# Design review: a minibinder for a C1q domain-containing protein

The target is a C1q domain-containing protein from Dreissena polymorpha.

Target sequence: MFAEKSVAALVMFSAQLFHYDSQYTLTVSHDIVFQYILVNEGRSYNSANGRFTASVAGVYMFTVQYCPYTNKKIYLDIVHAGRSLQCSTNWERDDIVCASMQAFAKVAVGDTISVRSRHSGILYHNSNSWNSFSGLLIRV

Starting binder: MDDDTTTIIAILLFFYQSIKNGKGKKFKIQIGGEVFEFTFNDDGDIDDDDLLKLLQALKKYFRKVFR

Computed backbone of the complex, before any changes:
């Protein structure tokens, strides 16, 4: 049946920074390592280095949710093959307010996608402030 | 020729499942160059009217990227 190629679960991943309450220190230009895998269909996300490497060429959607620690200006990029697909900035002086950004890209086999910060900073992670990186193959 | 419909549904389901929530917490969602602010309800869900706005914006953004 042809439907198996069309199923969204062909390549899909979702990972969080932690499965416990903690803070993540952002190092400029390093790939952010979302170490706690929730889903990794197609086994293309590497939680040791925070990189997705495409095993199937196609159109992908990526989403990043991030939660700046109070009074920390955070500026993140979704990076594809060395170039920013999308960037987002978020901060609050006296509260933790999470934000998400979405990006779409045509991705070739072997291309990497990751998340990087432009500045040092701190992300806060708990049961109400989840930091995550996810991706889905939406069209071959 | 349901490719566009199937793709849009996959995008919407994935988006909805990928956002994590704090009950009663303010949240910012960036779609393309636009930023939307919402508050999750006490069950940790986005109100239906707000969700519809986000889904429409996401669909518009996808189509703009691939024109």
């Amino acid at each position: 049946m042809f439907a198996e190629k069309s199923v969204a679960a062909l390549v899909m991943f979702s990972a969080q920074l932690f499965h416990y309450d903690s803070q993540y220190t952002l190092t400029v230009s390093h790939d952010i390592v979302f170490q706690y895998i929730l889903v990794n269909e197609g086994r293309s996300y590497n939680s040791a280095n925070g990189r997705f490497t495409a095993s199937v060429a196609g159109v992908y959607m990526f989403t990043v949710q991030y939660c700046p620690y109070t009074n920390k200006k955070i500026y993140l990029d979704i990076v594809h093959a060395g170039r920013s697909l999308q960037c987002s900035t978020n901060w609050e002086r006296d509260d933790i307010v999470c934000a998400s950004m979405q990006a779409f890209a045509k991705v070739a086999v072997g291309d990497t996608i990751s998340v990087r910060s432009r500045h040092s900073g701190i992300l806060y992670h708990n049961s109400n402030s989840w930091n995550s990186f996810s991706g889905l193959l939406i069209r071959v | 020729m349901d490719d566009d419909t199937t793709t849009i549904i996959a995008i919407l389901l994935f988006f909805y499942q990928s956002i994590k929530n704090g009950k009663g917490k303010k949240f910012k969602i960036q779609i393309g160059g636009e930023v939307f602010e919402f508050t999750f309800n006490d069950d940790g869900d986005i109100d239906d009217d707000d969700l519809l706005k986000l889904l429409q914006a996401l669909k518009k953004y996808f189509r703009k990227v691939f024109r």

All structures and binding effects here come from predicted complexes and their scoring, not from measurement.

## Arg139 and the strand contacts

Trial 1 puts glutamate in place of the binder's Asp4 and valine in place of Lys25, and the modelled interaction gets weaker. Asp4 in the first helix and Lys25 in the first strand form salt bridges with the target's Arg139 and Asp95, respectively. Glu4 finds no stable partner, and Val25 only grazes the target's Asn128. Either lost charge pair could be responsible.

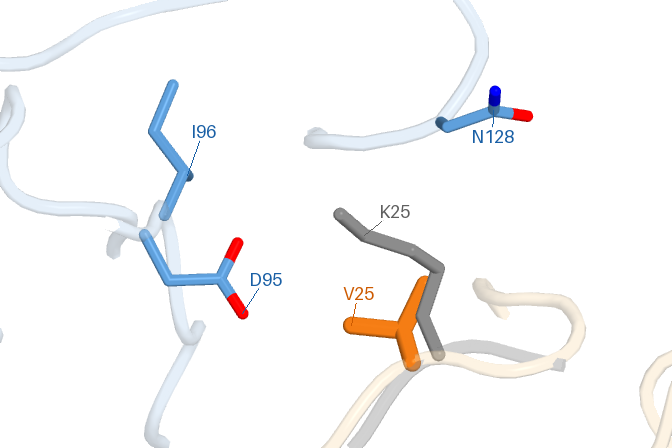
Valine in place of Lys25 near the target's Asp95, Ile96 and Asn128, with the old side chain gray, the new one orange and target residues blue. The close-ups each come from a single predicted structure, whose polar contacts are dashed; the text goes by what most predictions agree on, which may be fewer bonds.

Trial 2, threonine in place of Ile31 in the same strand, is predicted to weaken binding greatly. Isoleucine only brushes the target's Gln102, whereas threonine hydrogen-bonds to it. However, the binder's Phe14 and Leu58 lose contact with the target's Thr63 and Met61, respectively, so Ile31 may support the packing around it.

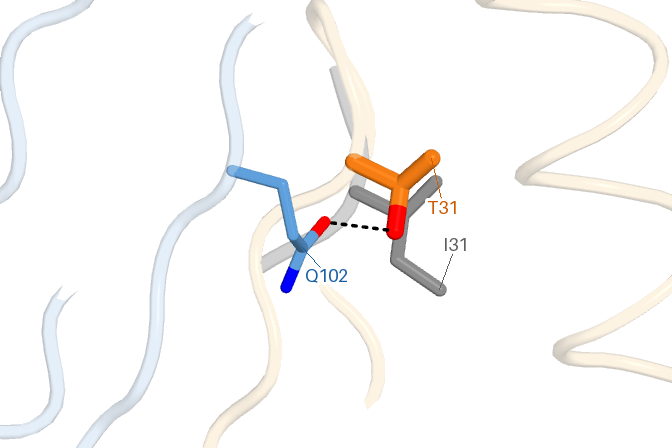
Threonine in place of Ile31, beside the target's Gln102.

With aspartate in place of Thr7, in trial 3, the modelled interface improves. Threonine rests against the target's Ile138. Aspartate keeps that contact and also lies against Arg139, forming a salt bridge that plausibly outweighs the binder's Phe62 leaving Ile138. This design becomes the baseline.

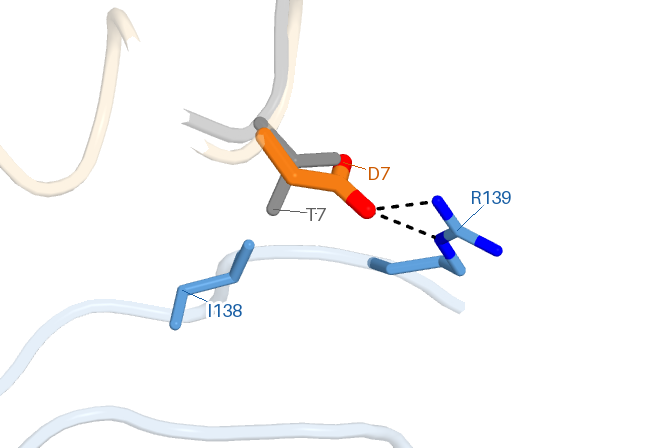
Aspartate in place of Thr7, with the target's Ile138 and Arg139.

## The face around Met61 and Gln102

Trial 4 introduces methionine in place of Ser18 and is far inferior by the score. The small serine, in the first helix, skims the target's Thr63, Gln65 and Ser132. Methionine presses against Thr63 and Ser134, but the binder's Phe15 and Leu58 both lose the target's Met61. The added bulk may prevent close seating.

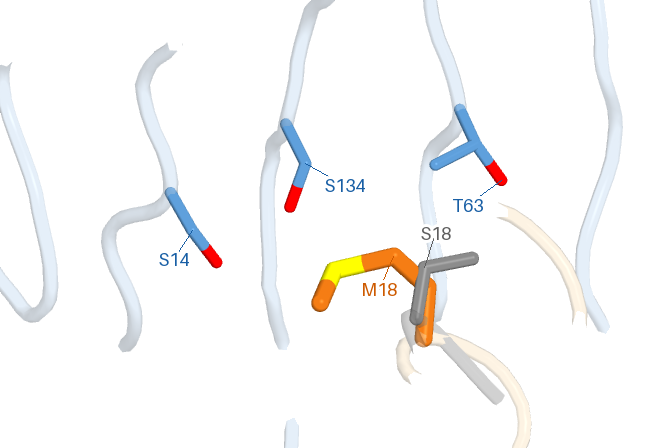
Methionine in place of Ser18, with the target's Ser14, Thr63 and Ser134.

Trial 5 combines valine in place of Leu58 with asparagine in place of Phe62, and the modelled interface deteriorates sharply. Both original residues, in the second helix, cover the target's Phe104, and Leu58 also reaches Met61 and Gln102. The variant cannot be placed reliably on the target, so its contacts are unknown. Removing so much nonpolar surface is a likely cause, though the substitutions cannot be judged separately.

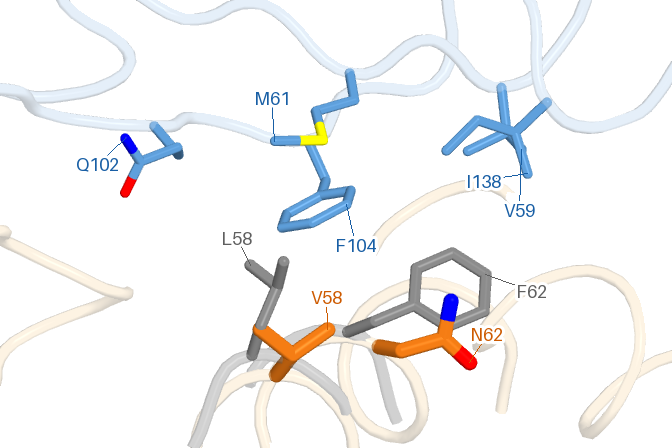
Valine in place of Leu58 and asparagine in place of Phe62, with the target's Val59, Met61, Gln102, Phe104 and Ile138.

Trial 6 tests threonine in place of Ile31 on the Asp7 baseline, and it is predicted to be very harmful. The hydrogen bond to the target's Gln102 returns, while the binder's Phe14 loses the target's Met61 and Glu37 approaches the target's similarly charged Glu92. Again, a polar contact seems poor compensation for disturbed packing.

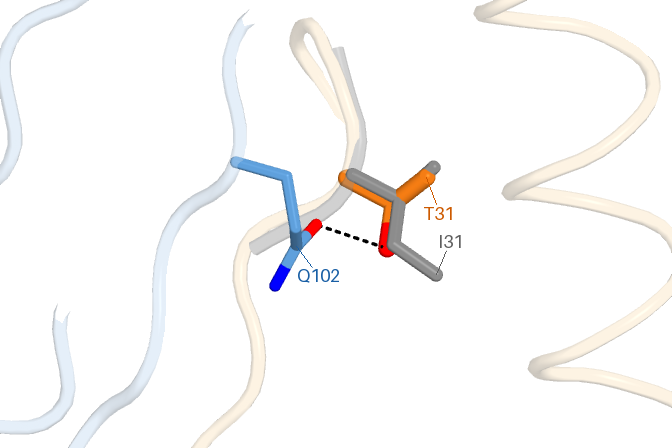
Threonine in place of Ile31, next to the target's Gln102.

In trial 7, leucine in place of Ile11 makes the modelled interaction much weaker. Either isomer in the first helix contacts the target's Met61, Phe104 and Ile138, so those partners do not explain the result. The binder's Asp7 stops nestling against Ile138 and Arg139, and Leu58 loses the target's Gln102, hinting that the different branching shifts the helices.

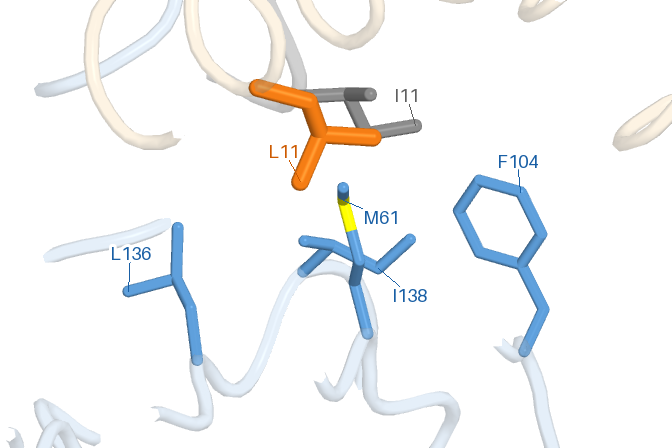
Leucine in place of Ile11, among the target's Met61, Phe104, Leu136 and Ile138.

## The paired strand and the first helix

Trial 8 brings glutamine in place of Asp3 and valine in place of Ile29, a pair predicted to strengthen binding. Before and after, position 3 only grazes the target's Arg139, and position 29, in the strand, only grazes Ser100 and Gln102. Elsewhere, the binder's Asp4 regains its salt bridge with Arg139 and Lys25 settles against the target's Asn128, although Phe14 loses Met61. The benefit appears indirect and cannot be assigned to either substitution. Both enter the baseline.

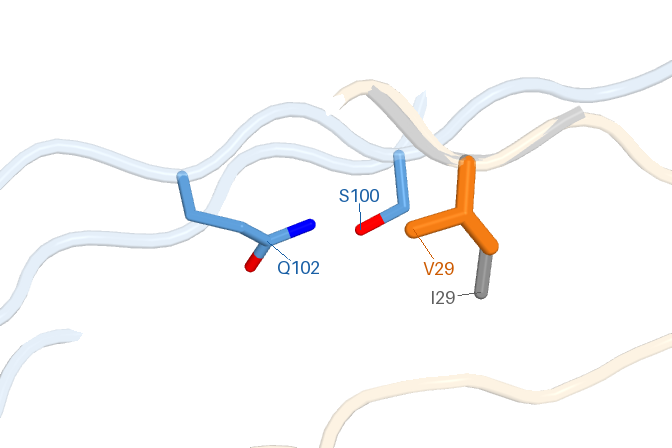
Valine in place of Ile29, with the target's Ser100 and Gln102.

Asparagine in place of Asp4 and valine in place of Phe27, together in trial 9, are inferior by the score. The salt bridge to the target's Arg139 becomes a hydrogen bond from a neutral side chain. The Phe27 ring spans the target's Gln65, Cys98 and Ser100, while valine reaches only Cys98. Lost charge, lost coverage or both may matter.

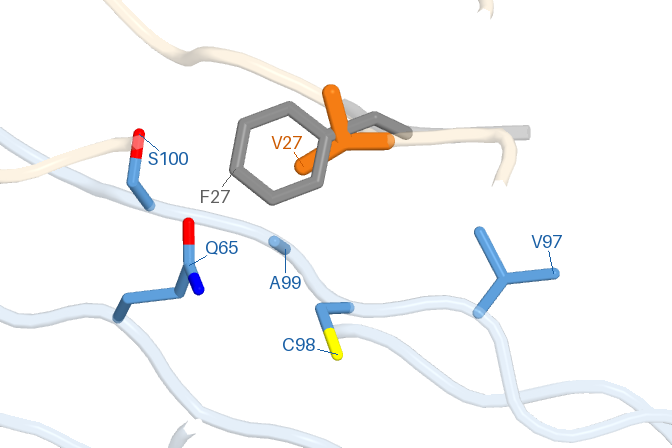
Valine in place of Phe27, with the target's Gln65, Val97, Cys98, Ala99 and Ser100.

Trial 10, lysine in place of Ala10, is predicted to be harmless but no help. Alanine lies just within reach of the target's Leu136, and lysine hydrogen-bonds to the backbone of Ile138. That bond may add little if water can satisfy the same groups. The baseline keeps alanine.

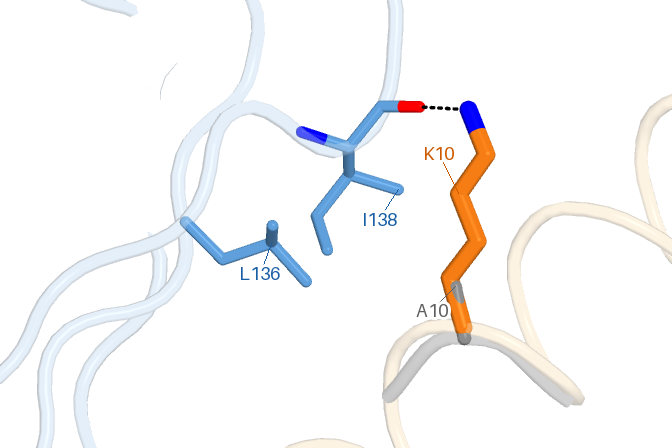
Lysine in place of Ala10, with the target's Leu136 and Ile138.

Trial 11 pairs phenylalanine in place of Gln3 with arginine in place of Lys25, and the modelled interaction is essentially unchanged. Phe3 lies against the target's Val59 and Arg139, where glutamine makes scant contact. Arg25 preserves the Asp95 salt bridge and the Asn128 contact, adding a hydrogen bond to the target's Ile96 backbone. These additions bring no net gain, and neither substitution is retained.

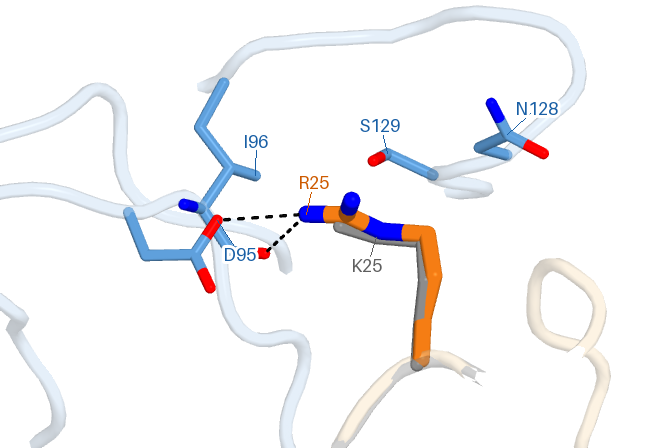
Arginine in place of Lys25, with the target's Asp95, Ile96, Asn128 and Ser129.

## The nonpolar face and its surroundings

Trial 12 revisits leucine in place of Ile11 on the current baseline, and the modelled interface deteriorates severely. The target's Met61, Phe104 and Ile138 remain its partners, and the binder's Leu58 again loses the target's Gln102. The repetition suggests that shape matters here beyond hydrophobicity.

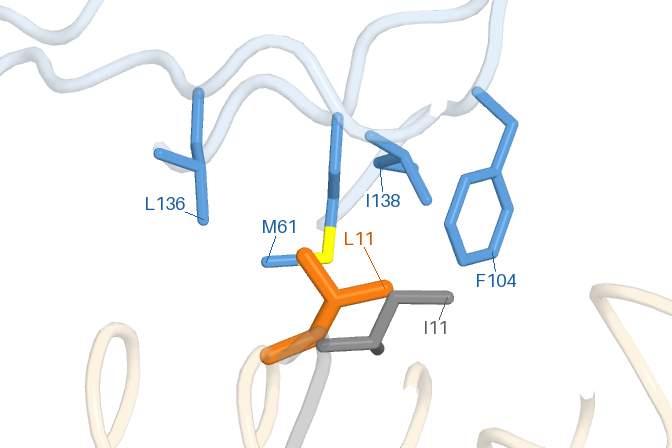
Leucine in place of Ile11, with the target's Met61, Phe104, Leu136 and Ile138.

Trial 13 uses tryptophan in place of Asp7 and phenylalanine in place of Leu58, which together are predicted to weaken binding. Trp7 still touches the target's Ile138 and Arg139 but cannot form a salt bridge, and the binder's Asp4 loses its own. Phe58 keeps the target's Met61 and Gln102 but misses Phe104. Either ring could account for the decline.

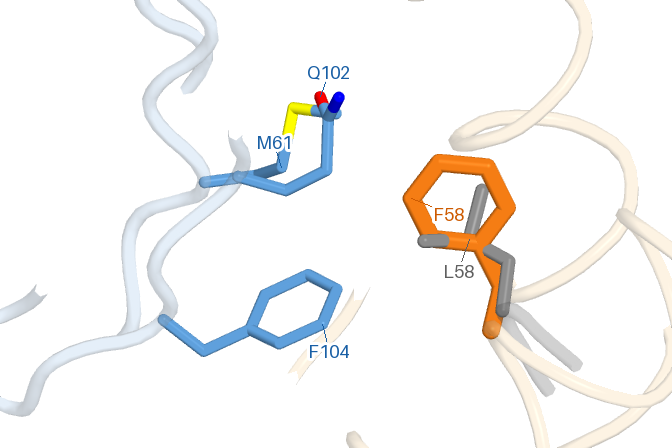
Phenylalanine in place of Leu58, with the target's Met61, Gln102 and Phe104.

Histidine in place of Ile19, in trial 14, is predicted to be harmful. This loop isoleucine only skims the target's Gln65 and Ser100. Histidine hydrogen-bonds to Thr63 and Ser100 and leans on Thr63 and Gln65, yet the binder's Phe15 and Leu58 lose the target's Met61. As with Met18, filling this polar region seems to cost nonpolar packing nearby.

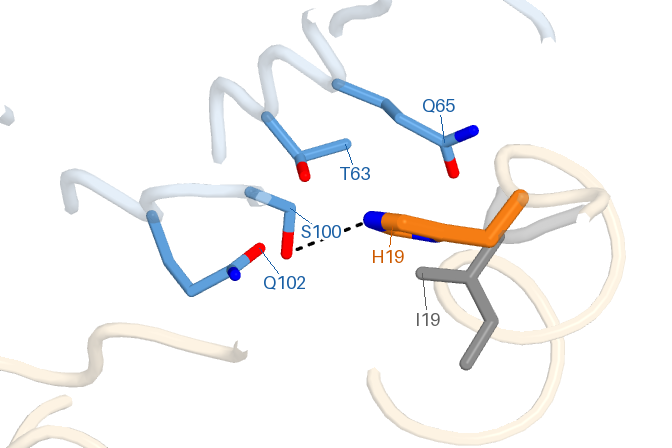
Histidine in place of Ile19, with the target's Thr63, Gln65, Ser100 and Gln102.

In trial 15, leucine in place of Val29 is far inferior by the score. Leucine meets the target's Ser100 more fully, but the binder's Leu58 loses the target's Met61 and Gln102. Isoleucine and valine both branch at the beta carbon and favor strands, so this position may need that shape.

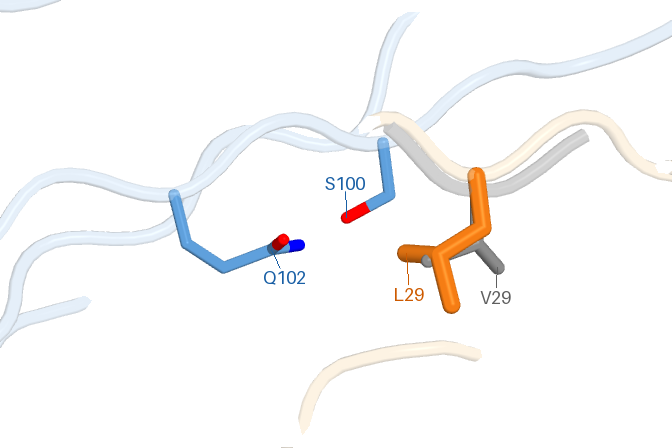
Leucine in place of Val29, with the target's Ser100 and Gln102.

Trial 16 has glutamine in place of Tyr16 and asparagine in place of Asp43, and the modelled interaction gets weaker. Neither the helix position nor the loop position holds a lasting target contact, before or after. The binder's Lys25 loses the target's Asp95 and Asn128, but the contacts do not reveal why. The baseline stands.

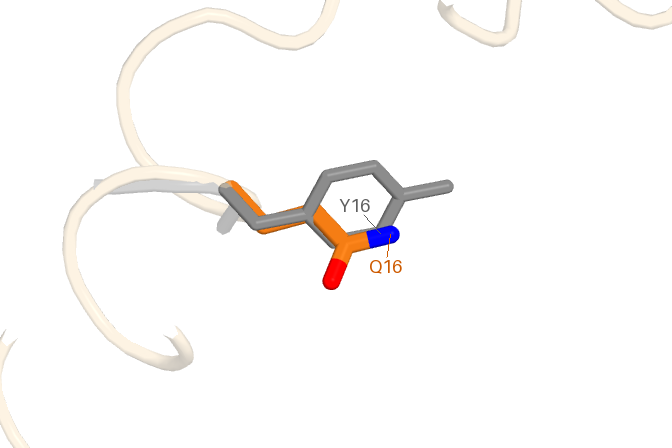
Glutamine in place of Tyr16, with no target residue close enough to draw.

## The complex and what the target favors

The best design comes from trial 8 and carries Gln3, Asp7 and Val29. It is far superior to the start by the score, with a confidently predicted interface.

Final binder: MDQDTTDIIAILLFFYQSIKNGKGKKFKVQIGGEVFEFTFNDDGDIDDDDLLKLLQALKKYFRKVFR

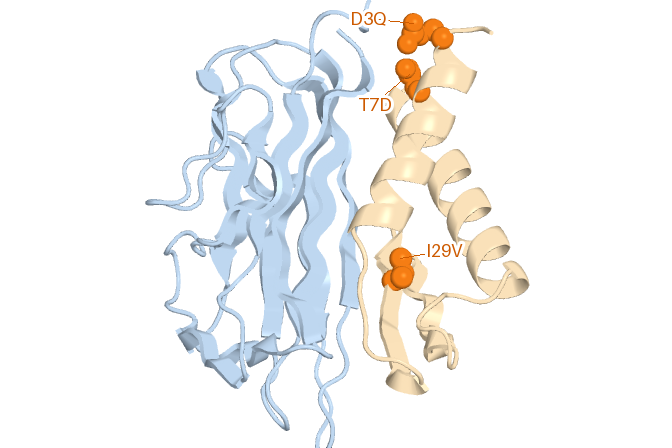
The whole final complex, with the target pale blue, the binder pale orange and side chains that differ from the start as orange spheres.

The predictions favor closely fitted nonpolar side chains over the target's Met61, Phe104 and Ile138, supplied by the binder's Ile11, Phe15, Leu58, Phe62 and Phe66, with Phe14 alongside on Leu136. They also favor acidic residues at binder positions 4 and 7 facing Arg139, specifically aspartate, and a basic residue at 25 facing Asp95.

The binder's strand pairs with the target's backbone at Cys98 and Ser100 through Lys28 and Gln30. Beside these bonds, Phe27 provides a broad ring, Lys26 and Lys28 complement the target's Glu92, and Gln30 and Tyr61 hydrogen-bond to the target's Gln86. Of these, only Phe27 is substituted, and never alone.

In the binder, the models favor keeping a small residue at 18 and beta-branched nonpolar residues at 11, 19, 29 and 31. They argue against leucine at 11 or 29, methionine at 18, histidine at 19 and threonine at 31, and more generally against gaining a local contact at the expense of packing around the target's Met61 and Gln102.